The target is a DUF4440 domain-containing protein from Pseudomonas: MAQNHLFDCGAVFVSKGIVHLCGSPAAAHEIFAPLLERHCCGDFGVAGEEIVETNLAVLAHEGEIRSTYLVSLAEDDQPILMMLTTVVGHHTTRFHLPGE

The starting binder is a nanobody, numbered sequentially along its chain: EVQLVESGGGLVQPGGSLRLSCAASGSLSGVTFMAWYRQAPGKGRELVAGIEDDGEINYADSVKGRFTISRDNAKNTLYLQMNSLRPEDTAVYYCAFLRLLDNGTTYRLYWGQGTLVTVSS

Structure prediction before any mutation:
């Protein structure tokens, strides 16, 4: 049964920064796949209320849909922030770090 | 661009075997990770097995010992040998390639269209 995506995530890109922090392309893929599903279904993670409002407005217009997630790479490490950004007009989604 | 086409899915009885293939075409320079994912009805997509460019292989716990991922570089083809199949292996199976782009800072993810595997008594 297909998931209820709110928007088309399009071509998907992963930053080298994400791959380096995860340790390998395989590790990055394991973290990325469930986050992509959450993003495209409207679970924007720890995004603030203003970002959520902006994201929902983009569904009716053009712009960027931005999600932010807290990710723990190891059991005792502090979680880090990782982002998914979809540019609706370009049909692209990027998995990246803040500031990338 | 990279195009991926899966094949080899079908209907099989529990305990049976299938071999999935993923034929890749287009520019493969920079491909650093190749994997099989599956999506069961009503579920999210999950990693089944992956190969890194250095040959390191990872399997999901649920398939270890039963599935084998491999590749044939001459044919640009990724394989998944699935043995001892169970009803819970029923899913659409997708291959995915991760390619480092020429800018050296970004990877692009490519998916195939999927091939259905049904395991039913």
């Amino acid at each position: 049964m297909a998931q209820n995506h709110l928007f088309d995530c399009g071509a998907v890109f992963v930053s080298k920064g994400i791959v380096h922090l995860c340790g390998s392309p395989a590790a990055a893929h394991e973290i990325f796949a469930p986050l992509l599903e959450r993003h495209c279904c409207g679970d924007f993670g720890v995004a603030g209320e203003e970002i959520v409002e902006t994201n929902l407005a983009v569904l009716a217009h053009e712009g960027e849909i931005r999600s932010t997630y807290l990710v723990s790479l190891a059991e005792d490490d502090q979680p880090i922030l990782m982002m998914l950004t979809t540019v609706v007009g370009h049909h692209t989604t990027r998995f990246h770090l803040p500031g990338e | 661009e990279v195009q991926l086409v899966e094949s080899g899915g079908g209907l099989v009885q529990p305990g049976g075997s299938l071999r999935l293939s993923c034929a890749a075409s287009g520019s493969l320079s920079g491909v650093t990770f190749m994997a099989w994912y599956r999506q069961a009805p009503g579920k999210g997509r999950e990693l089944v097995a992956g190969i890194e460019d250095d040959g390191e292989i990872n399997y999901a716990d649920s398939v270890k010992g039963r599935f084998t991922i491999s590749r044939d570089n001459a044919k640009n083809t990724l394989y998944l040998q699935m043995n001892s199949l169970r009803p819970e292996d029923t899913a659409v199976y997708y291959c995915a390639f991760l390619r480092l782009l020429d800018n050296g800072t970004t990877y692009r993810l490519y998916w195939g269209q999927g091939t259905l595997v049904t395991v039913s008594s």

All structures and binding outcomes here are computed predictions, and none has been measured.

For binding to the target, is the nanobody's Leu98Pro mutant an upgrade or a downgrade? A predicted downgrade. Position 98 lies at the base of CDR3, the third binding loop. Proline restricts the backbone and cannot donate a backbone hydrogen bond, which may disturb the loop. Neither version docks reliably enough to test that idea against contacts, and the starting sequence remains the best design so far.

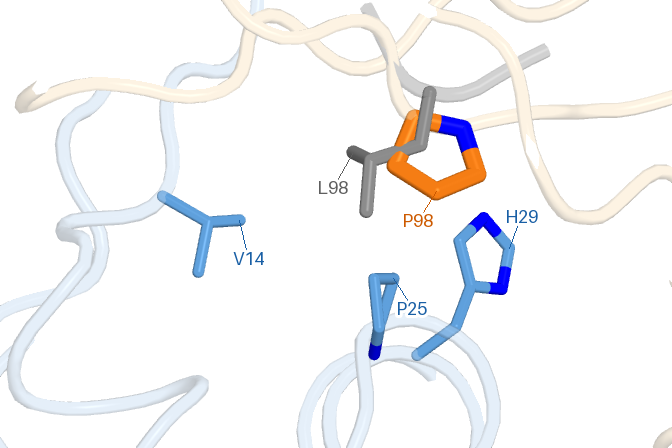
Leu98Pro is shown with the old side chain in gray, the new one in orange, and target residues Val14, Pro25 and His29 in blue. Only one of the repeated predictions is pictured each time, with dashes for its possible hydrogen bonds; the text follows the consensus of the predictions, so the two can differ.

Does the Glu52Tyr/Thr106Leu mutant bind less well than the starting design? Yes, it is predicted to. An acid in CDR2 becomes aromatic and a small polar residue in CDR3 becomes hydrophobic. The added nonpolar surface produces no dependable binding arrangement, and both mutations are dropped.

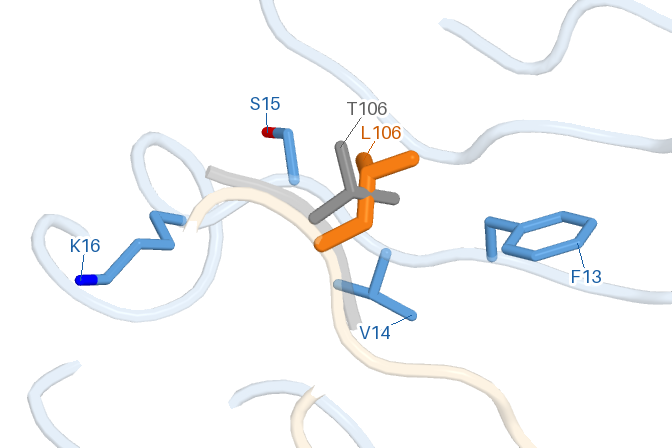
Thr106Leu is shown with target residues Phe13, Val14, Ser15 and Lys16.

How would binding shift if the nanobody took on Leu101Ile/Thr106Arg? It is expected to weaken. These CDR3 mutations move a side-chain branch closer to the backbone and add a long, positively charged residue. With the binder's placement still uncertain, neither can be singled out.

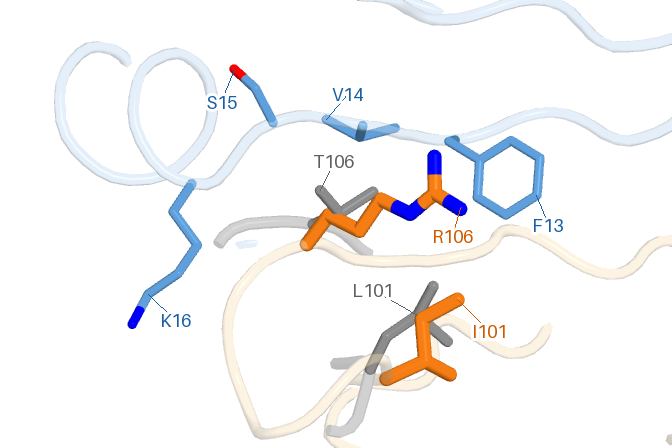
Leu101Ile/Thr106Arg is shown with target residues Phe13, Val14, Ser15 and Lys16.

The Tyr107Trp mutant and the starting design bind about equally: true or false? False; the mutant is predicted to bind worse. This CDR3 position stays aromatic but gains bulk and loses its hydroxyl. There are no trustworthy contacts to show which difference matters.

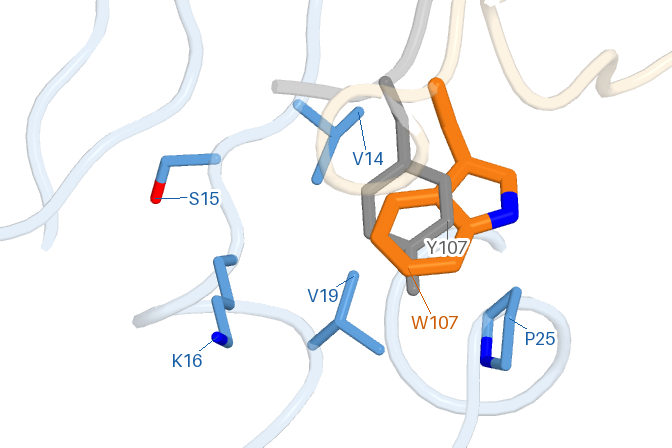
Tyr107Trp is shown with target residues Val14, Lys16, Val19 and Pro25.

Would Gly104Pro hurt how this binder sticks to the target? Yes, it is predicted to hurt. Glycine allows turns that proline forbids, so CDR3 may lose a useful shape, although the docking is too uncertain to confirm this.

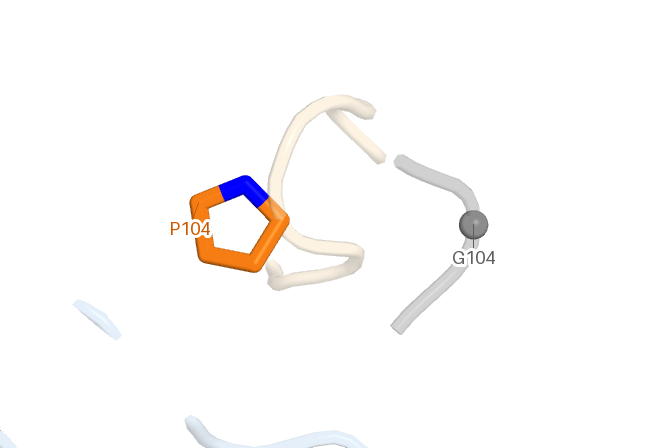
Gly104Pro is shown with the old binder overlaid on the new pose and no target residue near enough to draw.

Is Thr32Val/Tyr107Gln a step up or a step down for binding? A step down, by the prediction. Valine replaces a hydroxyl with a methyl group in CDR1, while glutamine replaces an aromatic ring with a polar amide in CDR3. No credible interface emerges to explain the decline.

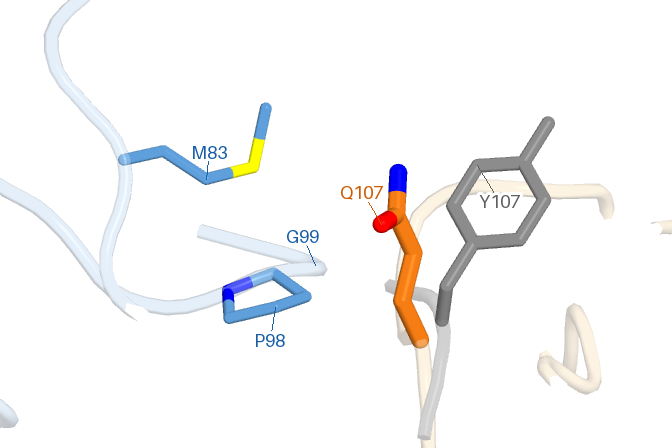
Tyr107Gln is shown with target residues Met83, Pro98 and Gly99, with the old binder overlaid on the new pose.

Does Leu101Phe bind less well than the best design so far? Yes, its computed binding is weaker. The CDR3 side chain stays hydrophobic but becomes a larger, flat ring. Its target partners, if any, cannot be assigned before or after the mutation.

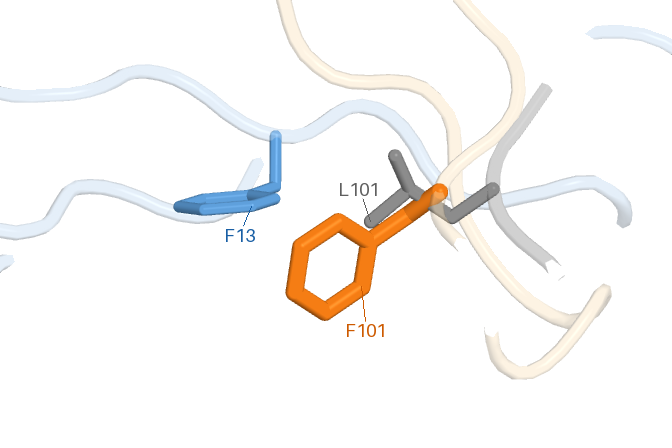
Leu101Phe is shown with target residue Phe13.

What would happen to binding with Glu52Trp/Gly104Phe? It is predicted to weaken. Large aromatic groups replace a charge in CDR2 and a flexible glycine in CDR3, yet the nanobody still has no well-defined place on the target. The starting design stays ahead.

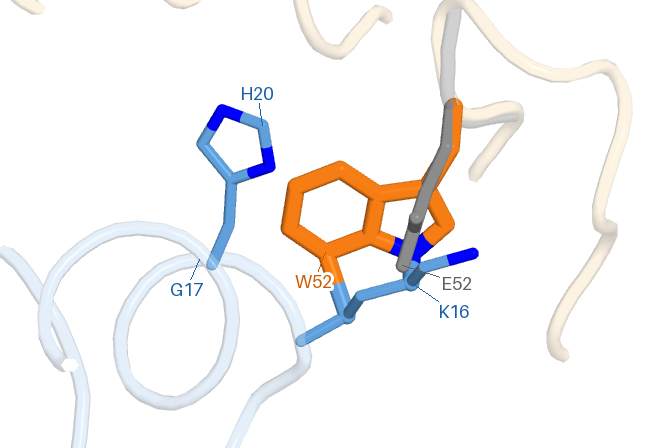
Glu52Trp is shown with target residues Lys16, Gly17 and His20, with the old binder overlaid on the new pose.

Is it true that Asn58Arg/Thr106Asp binds about as well as the starting design? No, it is predicted to bind better. Where the docking was uncertain, there is now a well-defined complex. Arg58 in CDR2 rests against target Ala26, and Asp106 in CDR3 lies against target Arg94 and forms a salt bridge with it.

That pairing of opposite charges may explain why aspartate suits position 106, since the leucine and arginine tried earlier cannot provide it. Each came with another mutation, however, so the credit here belongs to the pair. Both are carried forward.

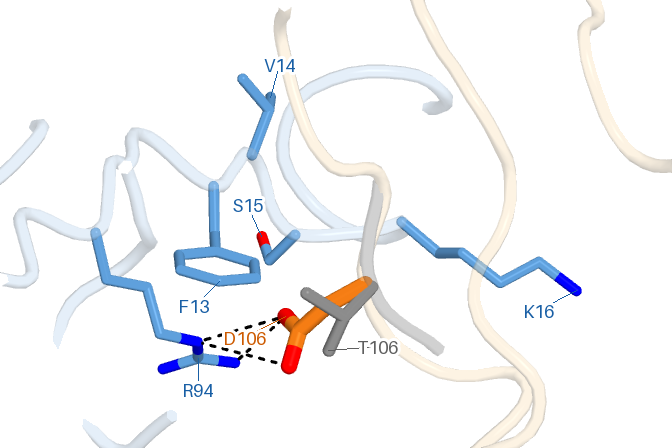
Thr106Asp is shown with target residues Phe13, Val14, Lys16 and Arg94.

Would adding Thr105Gly/Arg108Lys hurt binding? No, it is actually predicted to help. In CDR3, glycine keeps threonine's backbone hydrogen bond to the backbone of target Lys16, a bond that needs no side chain. Lysine leans on target Phe13, as arginine did. Nearby, the binder's Asp106 gains contact with target Val14, so perhaps the loop settles more comfortably along this target strand. Both mutations join the best design so far, with their separate effects unknown.

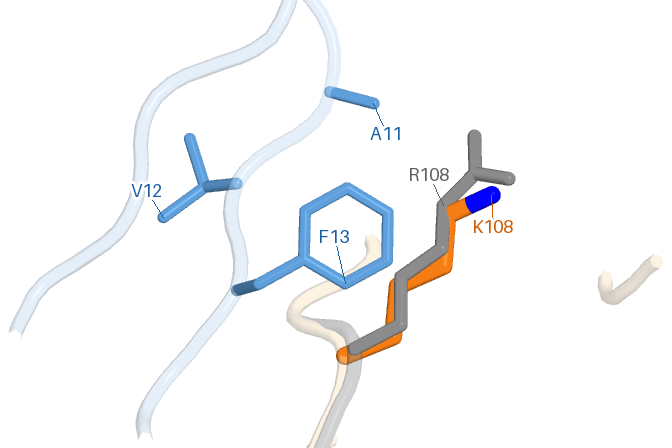
Arg108Lys is shown with target residues Ala11, Val12 and Phe13.

Is Arg58Lys an upgrade or a downgrade? Neither; it is a predicted sideways move. In the best design so far, Arg58 in CDR2 forms a salt bridge with Glu30 on a target helix, and lysine makes the same bridge. Either positive side chain appears to serve, and arginine is retained.

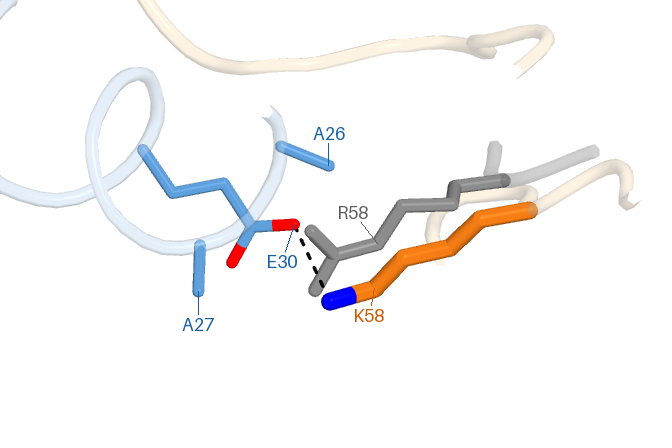
Arg58Lys is shown with target residues Ala26, Ala27 and Glu30.

Does Leu100Phe/Lys108Ser bind less well than the best design so far? Yes, far less well in the prediction. Beforehand, Leu100 only grazes target Lys16, while Lys108 lies against target Phe13. After these CDR3 mutations, the binder can no longer be placed reliably. Serine may be too short to cover the target's ring, or the new phenylalanine may crowd the loop. Neither is kept.

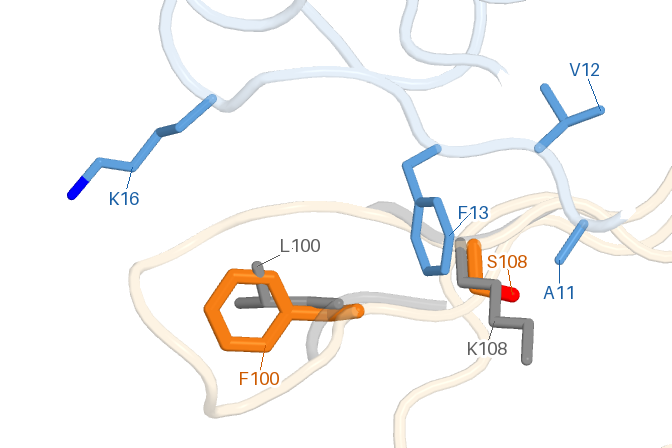
Leu100Phe/Lys108Ser is shown with target residues Ala11, Val12, Phe13 and Lys16.

How would binding respond to Asp106Leu/Lys108Tyr? It is expected to weaken sharply. Asp106 had touched target Val14 and paired with target Arg94, while Lys108 met target Phe13; the mutant has no dependable interface. Leucine cannot form the salt bridge, a plausible cause, although a rigid tyrosine may also fit poorly in place of flexible lysine. The pair is discarded.

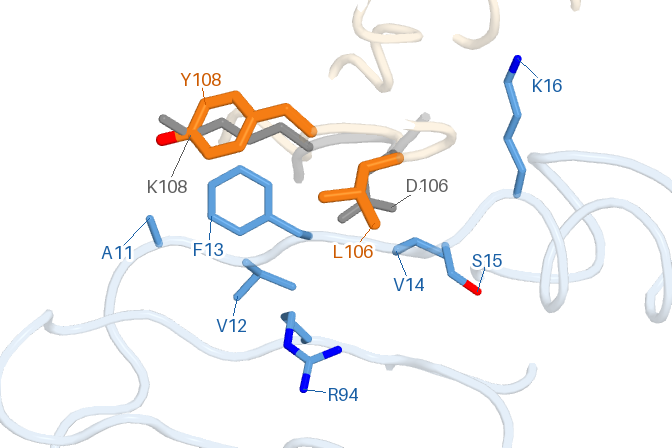
Asp106Leu/Lys108Tyr is shown with target residues including Phe13, Val14 and Arg94.

Leu109Ala leaves binding about the same: true or false? False; predicted binding is far better. At this CDR3 position, alanine preserves the backbone hydrogen bond with target Val12 and the packing against target Val12 and Phe32, but gives up leucine's contact with target His29.

The gains appear in the nanobody's framework. Its Tyr37 now hydrogen-bonds to the backbone of target His29 and Glu30, and its Arg45 presses against target Glu37. Leucine's bulk may have held the framework away from the helix, with alanine letting it approach. This mutant becomes the best design so far.

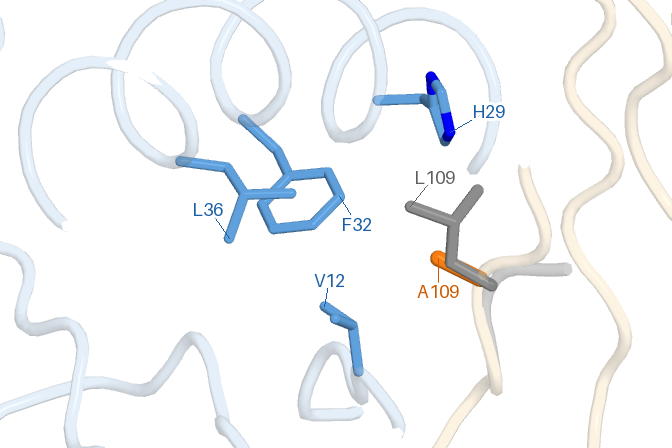
Leu109Ala is shown with target residues Val12, His29, Phe32 and Leu36.

Would Phe33Pro/Gly104Tyr loosen the binder's hold? Yes, the predicted loss is large. In CDR1, Phe33 contacts target Ala26 and His29, whereas proline meets Pro25 and Ala26 and misses His29. In CDR3, Gly104's backbone hydrogen bond to target Lys16 gives way to a glancing touch from tyrosine.

The binder's Leu100 gains packing against that lysine, but its Arg45 loses both packing and a salt bridge with target Glu37. The disturbance thus seems to spread across the interface, though either mutation could be responsible. Both are dropped.

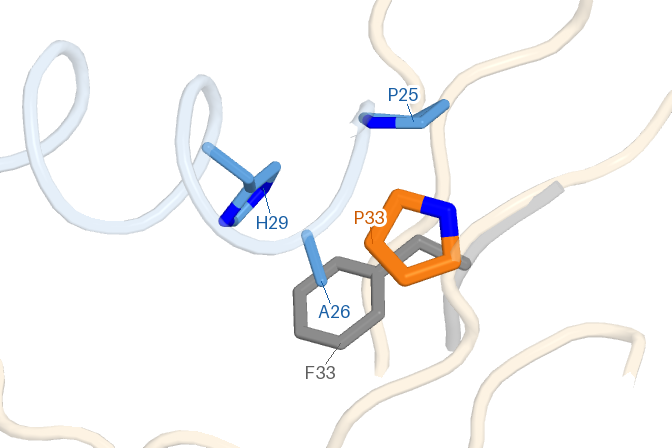
Phe33Pro is shown with target residues Pro25, Ala26 and His29.

Does Asp106Asn/Ala109Leu count as an upgrade or a downgrade? A large predicted downgrade. Asp106 had contacted target Phe13, Val14 and Arg94, and Ala109 had met target Val12 and Phe32; now the docking becomes uncertain. Asparagine resembles aspartate in shape but lacks the charge for a salt bridge. Because restoring leucine also undoes a large gain, the cost of losing that charge cannot be separated out. Asp106 and Ala109 stay.

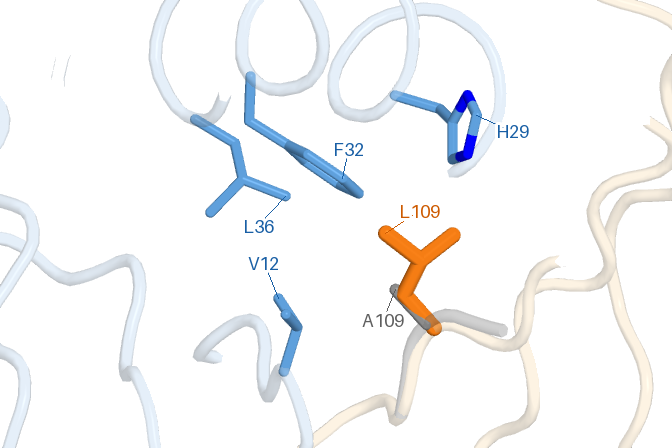
Ala109Leu is shown with target residues Val12, His29, Phe32 and Leu36.

Does Leu98Ile bind less well than the best design so far? Yes, its modelled binding is weaker. At the base of CDR3, leucine nestles against target Pro25 and His29. Isoleucine keeps His29 but trades Pro25 for Val14. The side chains are equal in size, so branching next to the backbone may fit less well here. Leucine is retained.

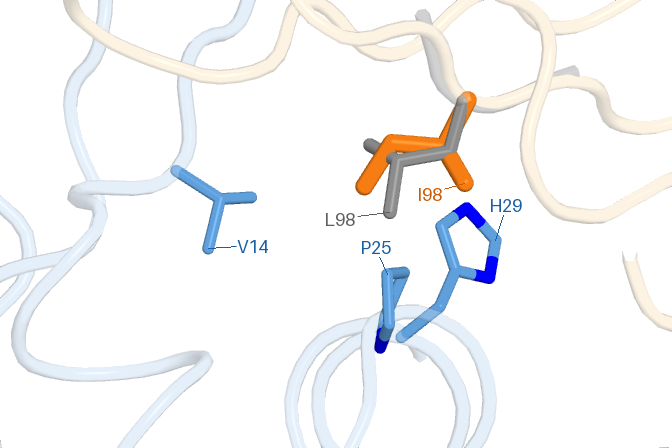
Leu98Ile is shown with target residues Val14, Pro25 and His29.

The best design overall carries Asn58Arg/Thr105Gly/Thr106Asp/Arg108Lys/Leu109Ala. It has a confidently modelled interface and is predicted to bind far better than the starting nanobody.

Its sequence is: EVQLVESGGGLVQPGGSLRLSCAASGSLSGVTFMAWYRQAPGKGRELVAGIEDDGEIRYADSVKGRFTISRDNAKNTLYLQMNSLRPEDTAVYYCAFLRLLDNGGDYKAYWGQGTLVTVSS

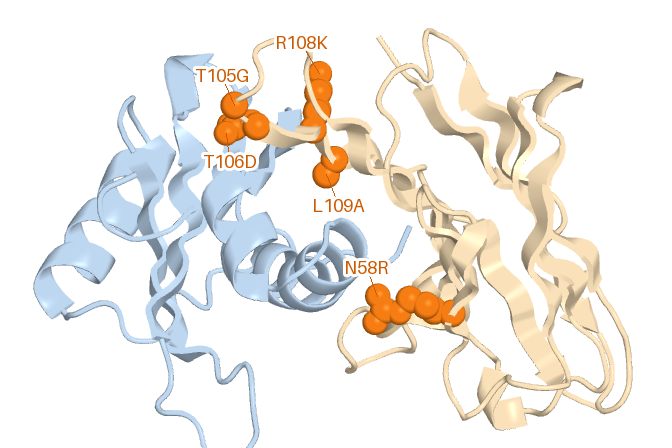
The final complex is shown with the target in pale blue, the binder in pale orange, and side chains that differ from the start as orange spheres.

The predictions favor a binder that lays CDR3 along the target's strand while bringing its framework against the neighboring helical surface. Binder residues Tyr107 and Ala109 pair backbone to backbone with target Val14 and Val12, respectively, and Tyr107 also packs against target Lys16, Val19 and Pro25. The clearest preference is for a small side chain at binder position 109. Position 98 prefers leucine to isoleucine or proline, and position 58 accepts either arginine or lysine opposite target Glu30.

Paired mutations suggest, less firmly, that the binder needs a negative charge at 106 for target Arg94, a long, flexible side chain at 108 for target Phe13, an aromatic ring at 33 for target Ala26 and His29, and glycine at 104. The binder's framework residues Tyr37, Arg45, Leu47 and Trp111 add hydrogen bonds, a salt bridge and packing along target His29 to Glu37, though none was varied.

The predictions argue against restoring bulk at 109, removing the charge at 106, or placing proline at the loop positions tried. They also give no support to adding large aromatic groups to these loops: this target appears to reward matched charges and room for a close fit.